Designing a minibinder against a ParE toxin

The target is ParE, the toxin of a parDE type II toxin-antitoxin system from Chitinophagaceae.

Target sequence: MQINYTTDAFYALIQLVNYIESKNTQGAGLRWLSRFEKFLERKLKSASQIKLCNNIAFQQLNLRCIYFNEWIVAFSVYEDSVLIEALLHKSRISD

The site spans two helices and the neighbouring strands. On the target's helices, Phe10, Leu13, Ile14, Val17, Leu30 and Leu33 form a hydrophobic patch, with Glu37 and Glu41 nearby. The strands contribute Asn4, Tyr5, Tyr78, Leu83 and Glu85.

The starting binder has 92 residues: MSLYERHRRIDFNIKISDDMDIRIVRNGKSLEIYFRHGDIKRRFVFRKDSSEDDFLDMLDELKSLSGSPADFNEKIVMALIIAWRIFKRRKQ

Predicted starting complex, target first:
Amino acid sequence: MQINYTTDAFYALIQLVNYIESKNTQGAGLRWLSRFEKFLERKLKSASQIKLCNNIAFQQLNLRCIYFNEWIVAFSVYEDSVLIEALLHKSRISD
Amino acid sequence: MSLYERHRRIDFNIKISDDMDIRIVRNGKSLEIYFRHGDIKRRFVFRKDSSEDDFLDMLDELKSLSGSPADFNEKIVMALIIAWRIFKRRKQ
Repeated sequence: MQINYTTDAFYALIQLVNYIESKNTQGAGLRWLSRFEKFLERKLKSASQIKLCNNIAFQQLNLRCIYFNEWIVAFSVYEDSVLIEALLHKSRISD
Repeated sequence: MSLYERHRRIDFNIKISDDMDIRIVRNGKSLEIYFRHGDIKRRFVFRKDSSEDDFLDMLDELKSLSGSPADFNEKIVMALIIAWRIFKRRKQ
């Protein structure tokens, strides 16, 4: 299962990694990224079985959601790949 | 290229100053880094078999071409590292 990112999701990932790095010891951001990538690989093996997001706007875009700590990862599923389309803090989204 | 396929690639611009920017383009086959500082323009192309040393050499060259650690800072370097890791992630 290949995992791809949109430009918007990539930007959000950069901002998050930099934020974590700025608030913690040196290297914390990249260590977080490693855990995040492993999480994505584990969860997205069965990506097509994951339900659509509860948020109405994401649901209308046919996005599926998974949660990593307090972060929501919104994605879409294709034949042999997954596209990460949004990464945001759960407090910034309503159902 | 369909609209759907267009959304599958990264095309991300970082404006560092009025005359300095970096463009990060990733598609399924390559990672391309475009650097501009005034009239100086450089293009770096990485493929799946490119080495980490090639990427680190690019970082060293960009640091030299930028001329200022205040402009080519840790946030810019982190963005390039993330792009590289996402591009090289795989198979393993």

Its third helix lies on the patch, joined by contacts from its first helix and first two strands. All structures and binding effects here are computed predictions, not experimental findings. Each trial mutates the current lead, the best design so far, and is compared with it.

Trial 1. Changing binder alanine 79 to methionine is predicted to be severely damaging. This third-helix alanine rests against the target's Ile14, and there may be no room for a longer side chain. The model cannot place the mutant reliably, so its contacts are unknown.

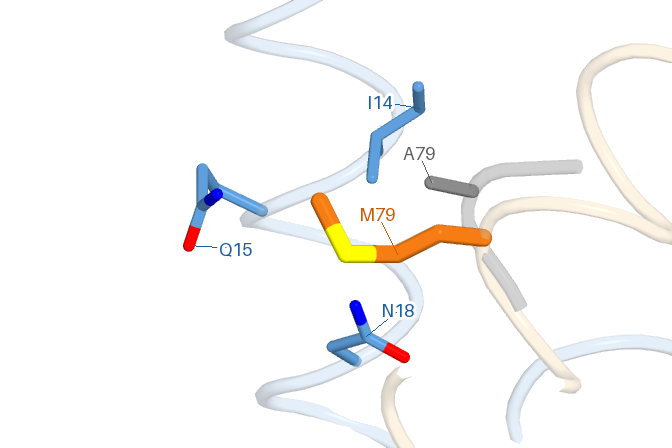
Alanine 79 to methionine near target Ile14, Gln15 and Asn18, with the old side chain gray, the new one orange and target residues blue. In every panel, a dashed line is a polar contact in that particular model; some don't hold up in repeat predictions, and the text doesn't count them.

Trial 2. With histidine 7 to arginine, in the binder's first helix, the modelled interaction gets stronger. Histidine only grazes the target, whereas the longer, positively charged arginine forms a salt bridge with target Glu85. Binder Tyr4 and Arg8 also gain contacts with target Asn4. This becomes the current lead.

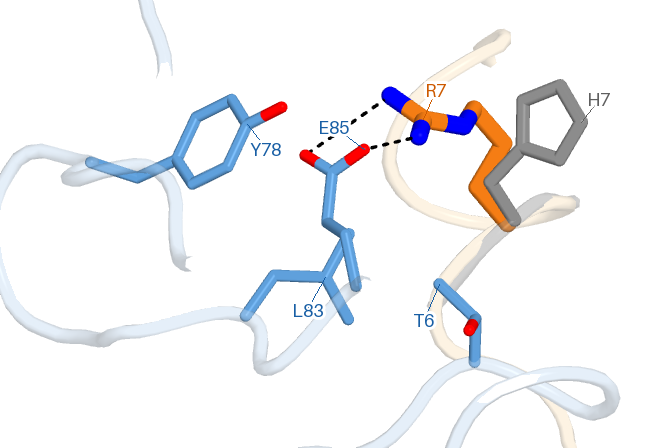
Histidine 7 to arginine, beside target Tyr78, Leu83 and Glu85.

Trial 3. Mutating arginine 7 to leucine gives what is expected to be a weaker binder. Leucine cannot pair with the target's Glu85 and only brushes the nearby surface, so it seems to offer little in exchange for the salt bridge.

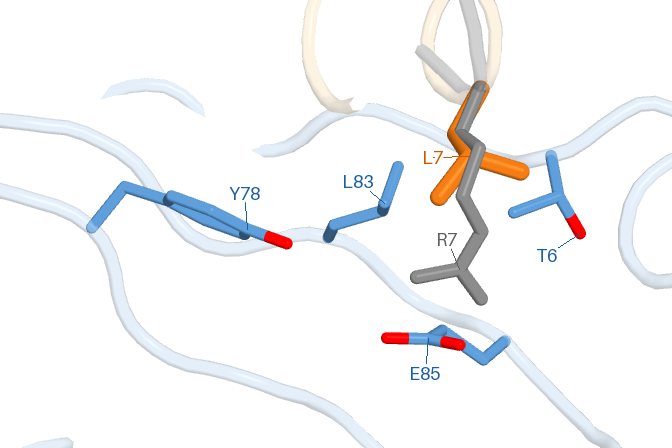
Arginine 7 to leucine, beside target Tyr78, Leu83 and Glu85.

Trial 4. Isoleucine 82 to methionine makes the design less likely to bind, by the model. From the third helix, isoleucine meets target Phe10, Leu13, Ile14 and Val17. Methionine trades Phe10 for Leu33, and binder Ile24 also loses Phe10. The branched side chain probably fits this patch better.

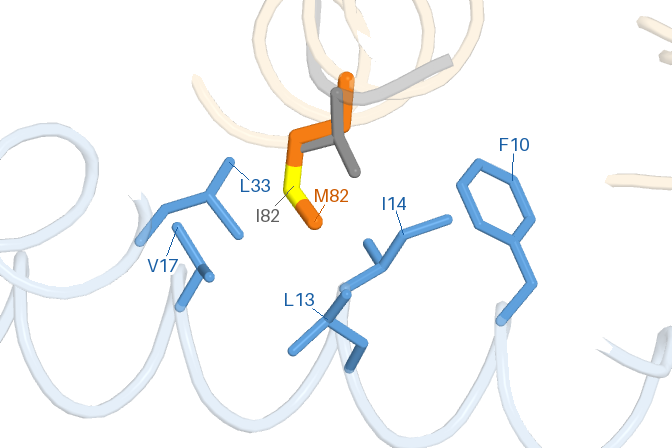
Isoleucine 82 to methionine among target Phe10, Leu13, Ile14, Val17 and Leu33.

Trial 5. Arginine 7 to histidine, together with isoleucine 16 to valine, is expected to give a much weaker binder. The salt bridge to target Glu85 disappears, as does binder Ile10's contact with target Tyr5. Position 16, in the first strand, has no lasting target contact either way, and its share of the loss is unclear.

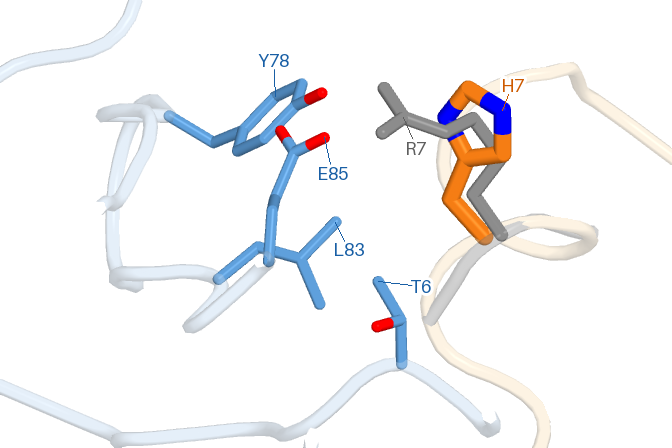
Arginine 7 to histidine, near target Thr6, Leu83 and Glu85.

Trial 6. When arginine 7 to isoleucine is paired with lysine 75 to arginine, the modelled interaction gets far weaker. Isoleucine makes no stable target contact, and binder Tyr4 loses its hold on target Asn4 and Leu83. Arg75, in the third helix, settles against target Asn18, which lysine only skims. The first-helix losses are a plausible cause, though neither mutation is tested alone.

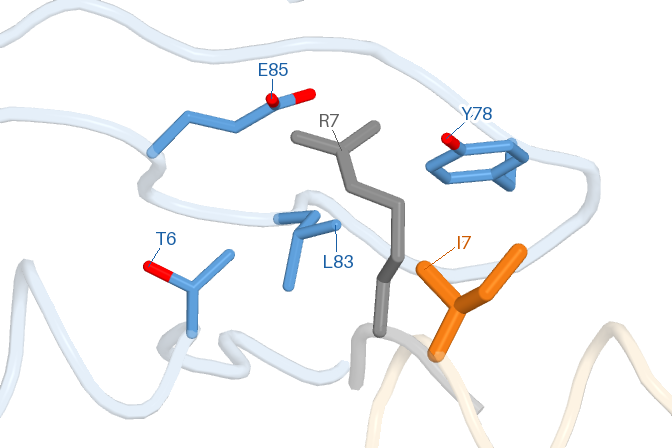
Arginine 7 to isoleucine, near target Thr6, Leu83 and Glu85.

Trial 7. Glutamine 92 to aspartate, at the binder's tail, is predicted to be tolerated. Glutamine hydrogen-bonds to the backbone of target Met1, while aspartate just grazes target Gln2. This contact between chain ends appears to matter little, and the current lead stays.

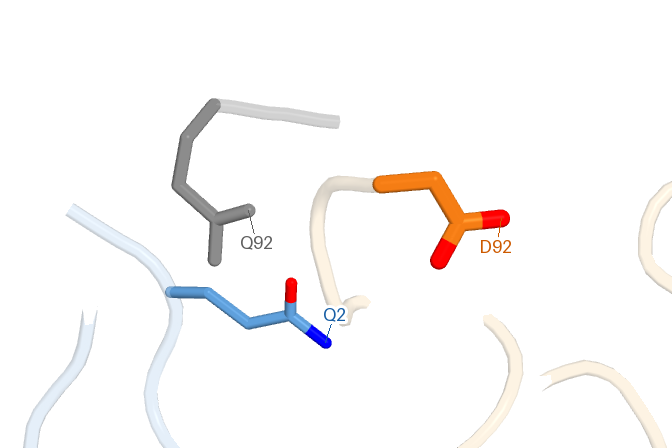
Glutamine 92 to aspartate near target Gln2, with the old binder laid onto the new pose.

Trial 8. Swapping arginine 89 for lysine leaves the modelled interaction about the same. In the current lead, this third-helix arginine makes only glancing contact with target Ile3 and Glu41. Lysine keeps the positive charge and sits just as loosely by Glu41.

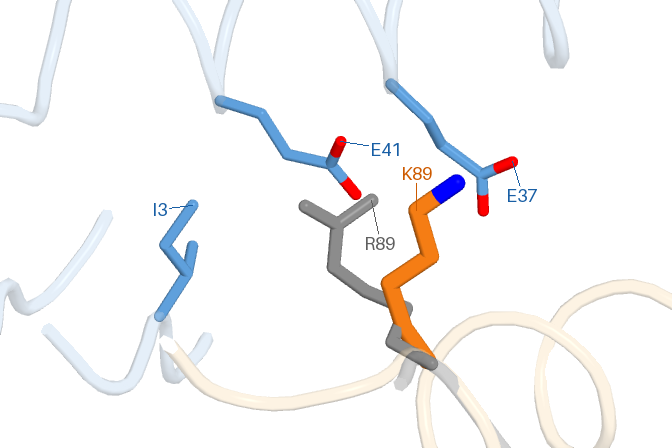
Arginine 89 to lysine, near target Ile3, Glu37 and Glu41.

Trial 9. Arginine 9 to serine plus isoleucine 10 to arginine leaves the design far less likely to bind, by the model. In the binder's loop, Ser9 hydrogen-bonds to target Tyr5 and Thr7. In the adjoining strand, however, Arg10 gives up isoleucine's packing against target Tyr5 and Phe10, and binder Asp11, Phe12 and Ile24 lose contacts too. A charge probably suits this aromatic spot poorly, but the two effects cannot be separated.

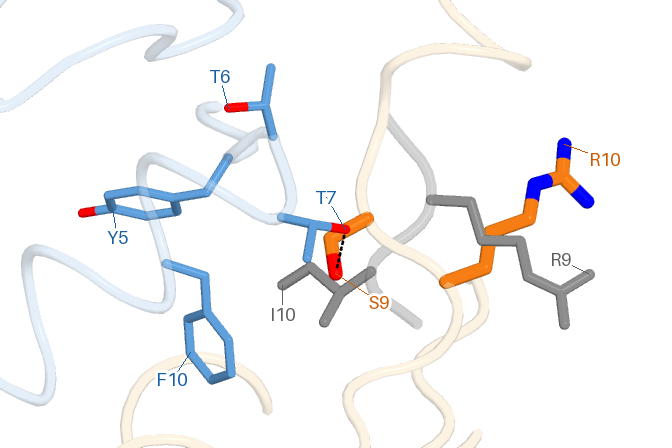
Arginine 9 to serine and isoleucine 10 to arginine, beside target Tyr5, Thr6, Thr7 and Phe10.

Trial 10. Combining alanine 83 to glutamine with arginine 89 to lysine is predicted to be very damaging. No dependable pose emerges. Since Lys89 is tolerated alone, suspicion falls on the glutamine, a larger, polar residue where the third helix lies against target Phe10.

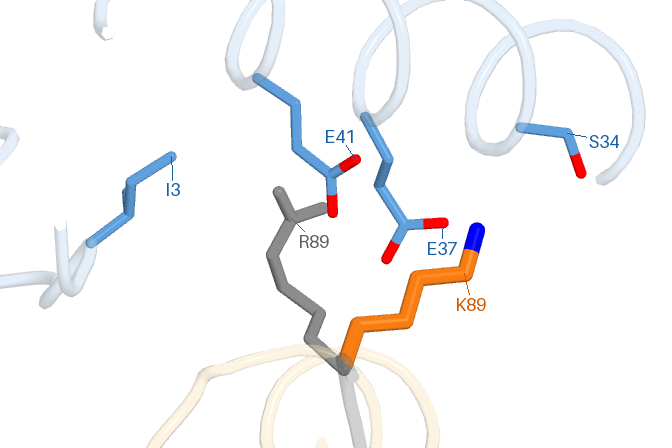
Arginine 89 to lysine near target Glu37 and Glu41, with the variant laid onto the earlier design's pose.

Trial 11. With arginine 7 to histidine and arginine 26 to methionine, the design is expected to bind about as well as the current lead. The salt bridge to target Glu85 is lost, as is second-strand position 26's faint contact with target Gln2. Binder Arg90 gains contacts with target Gln2 and Asn4, which may compensate. The bridge therefore looks helpful without being indispensable.

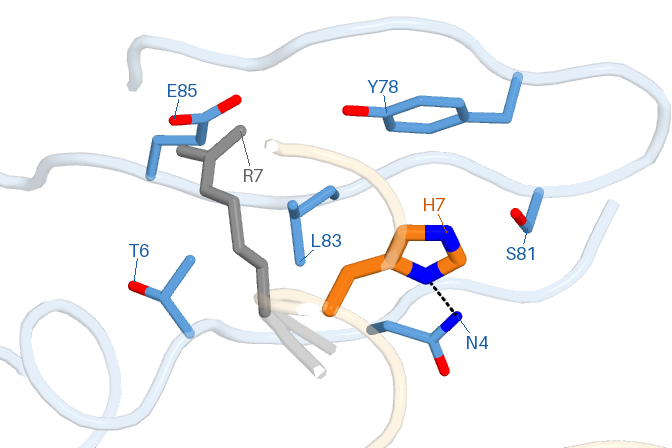
Arginine 7 to histidine, near target Asn4, Leu83 and Glu85.

Trial 12. Alanine 79 to tryptophan makes the modelled interaction much weaker. The large ring keeps target Ile14 and adds Tyr11, but binder Ile24 and Ile82 both lose target Phe10. As with methionine, bulk here probably stops the surrounding residues from seating properly.

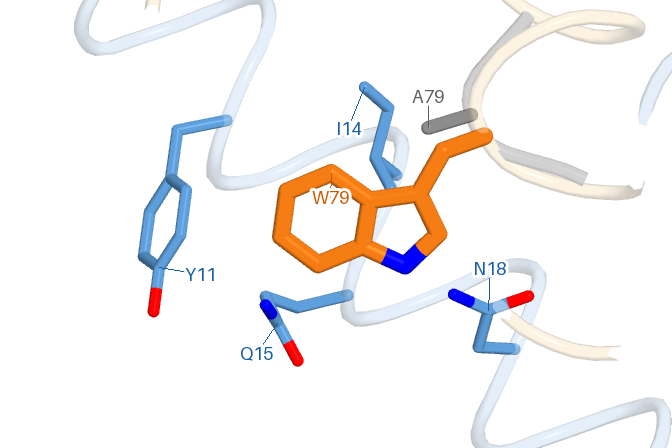
Alanine 79 to tryptophan, beside target Tyr11, Ile14, Gln15 and Asn18.

Trial 13. Phenylalanine 12 to alanine, in the first strand, is predicted to be advantageous. Of the ring's target partners, Thr7, Phe10, Tyr11 and Ile14, alanine keeps only Phe10 and Tyr11. But binder Asn13 gains a backbone hydrogen bond to target Tyr11, and binder Lys75 meets target Asn18. Less bulk may let the strand sit closer. This is now the current lead, with Arg7 and Ala12.

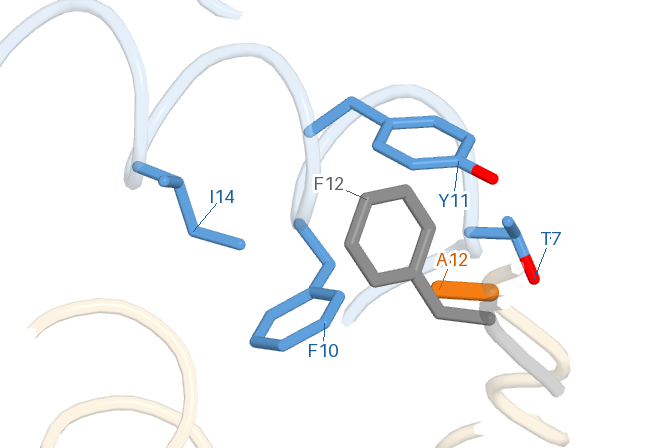
Phenylalanine 12 to alanine, beside target Thr7, Phe10, Tyr11 and Ile14.

Trial 14. Methionine 78 to phenylalanine leaves the design about as likely to bind, by the model. Both hydrophobic side chains reach from the third helix to target Val17 and Leu30. The ring exchanges target Asn18 for Glu21, and binder Ile81 picks up Leu30, apparently an even trade.

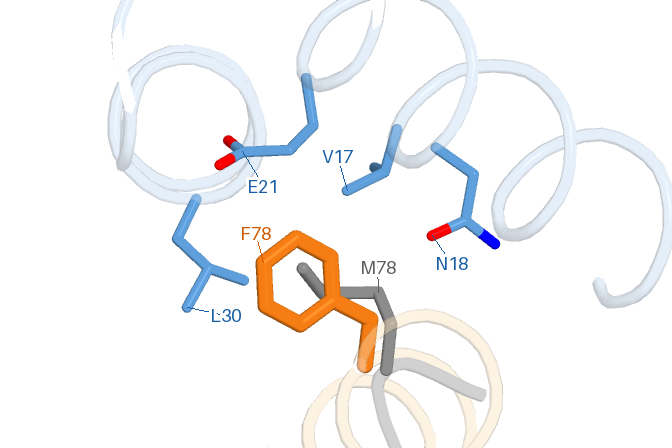
Methionine 78 to phenylalanine among target Val17, Asn18, Glu21 and Leu30.

Trial 15. Arginine 26 to isoleucine with aspartate 54 to glutamate yields what is expected to be a stronger binder. Neither new residue holds a target contact, and position 54, in the second helix, had none before. Arg26's hydrogen bond to target Asn4 gives way to one from binder Arg90, while binder Arg89 gains a salt bridge with target Glu37. The benefit seems indirect and cannot be assigned to either mutation. Both enter the current lead.

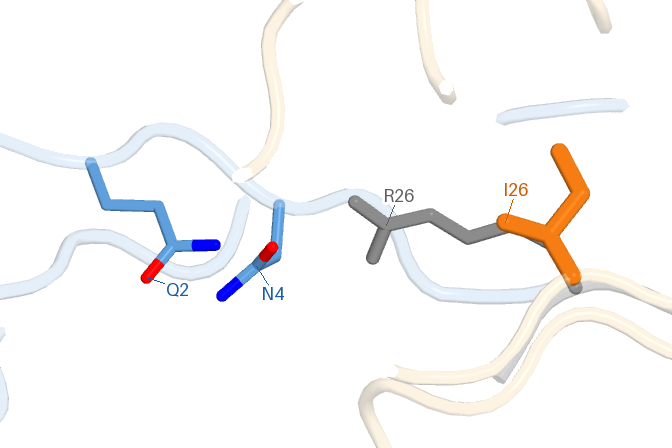
Arginine 26 to isoleucine, near target Gln2 and Asn4.

Trial 16. The pair arginine 47 to serine and methionine 78 to phenylalanine is predicted to be tolerated, with no clear gain. Position 47 lies in a binder loop and has no stable target contact in either form. Phe78 again keeps target Val17 and Leu30 while swapping Asn18 for Glu21.

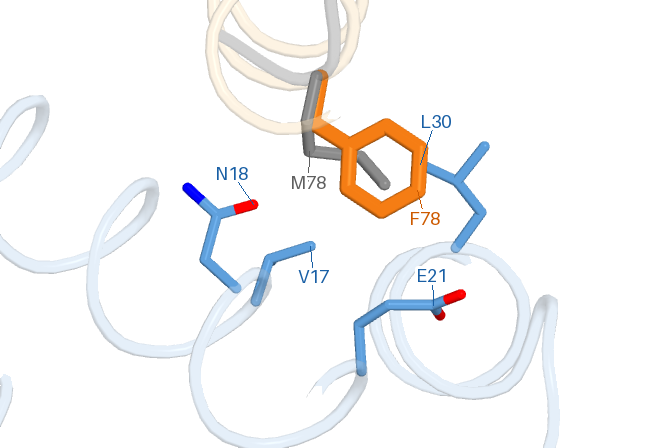
Methionine 78 to phenylalanine, beside target Val17, Asn18, Glu21 and Leu30.

Trial 17. Methionine 78 to phenylalanine, alone on the current lead, leaves the modelled interaction essentially unchanged. The contacts shift as in the previous trial, suggesting that Ser47 hid no benefit and that target Val17 and Leu30 accept either side chain. Methionine stays.

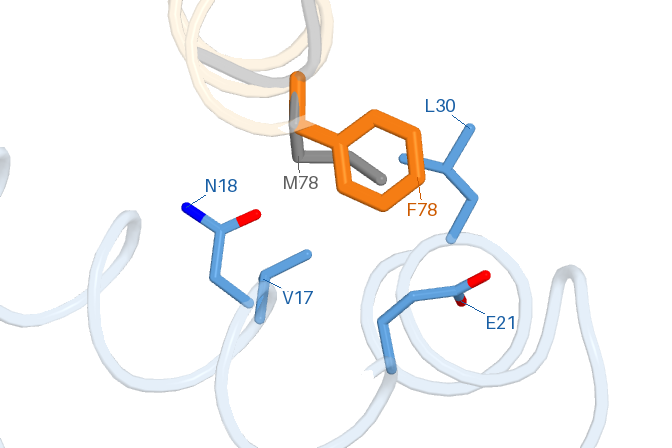
Methionine 78 to phenylalanine, with target Val17, Asn18, Glu21 and Leu30.

Trial 18. Alanine 12 to glycine together with arginine 85 to leucine is predicted to be damaging. Glycine loses alanine's packing on target Phe10 and Tyr11. In the third helix, leucine gives up arginine's hydrogen bond to target Ser34 and salt bridge to Glu37, and binder Arg89 loses target Glu41. Either mutation could be responsible.

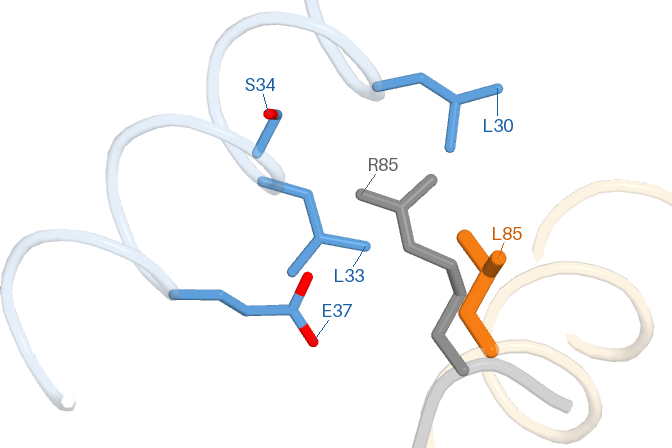
Arginine 85 to leucine, near target Leu30, Leu33, Ser34 and Glu37.

The best design is that of trial 15, carrying histidine 7 to arginine, phenylalanine 12 to alanine, arginine 26 to isoleucine and aspartate 54 to glutamate. The model places it confidently and finds it far more likely to bind than the start.

Final sequence: MSLYERRRRIDANIKISDDMDIRIVINGKSLEIYFRHGDIKRRFVFRKDSSEDEFLDMLDELKSLSGSPADFNEKIVMALIIAWRIFKRRKQ

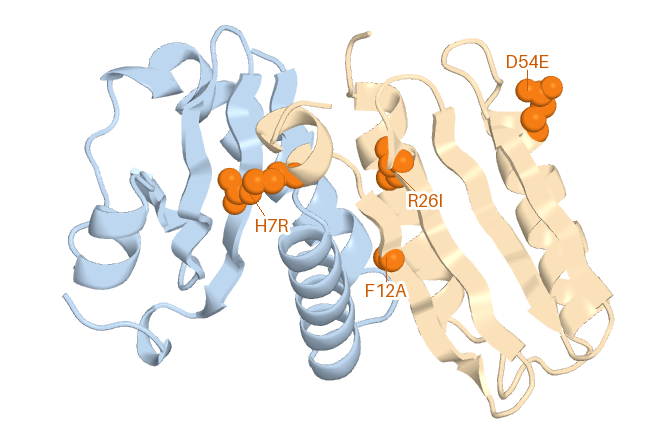
The final complex, with the target pale blue, the binder pale orange and side chains that differ from the start as orange spheres.

The predictions favor a snug hydrophobic core around the target's Phe10 and Ile14, built from binder Ile10, Ile24, Ile82 and Ile86, with small alanines at 12, 79 and 83. Binder position 78 takes methionine or phenylalanine against target Val17 and Leu30.

Around that core, they favor positive charges facing the target's glutamates: binder Arg7 toward Glu85, Arg85 toward Glu37, and Arg89 toward Glu37 and Glu41. Backbone hydrogen bonds to target Thr7 and Tyr11 line the binder's first strand, while binder Tyr4 and Arg90 hold target Asn4.

The predictions argue against bulk at binder position 79, methionine at 82 and leucine at 7. On the less direct evidence of paired mutations, they also discourage glutamine at 83, a charge at 10, and combining glycine at 12 with leucine at 85.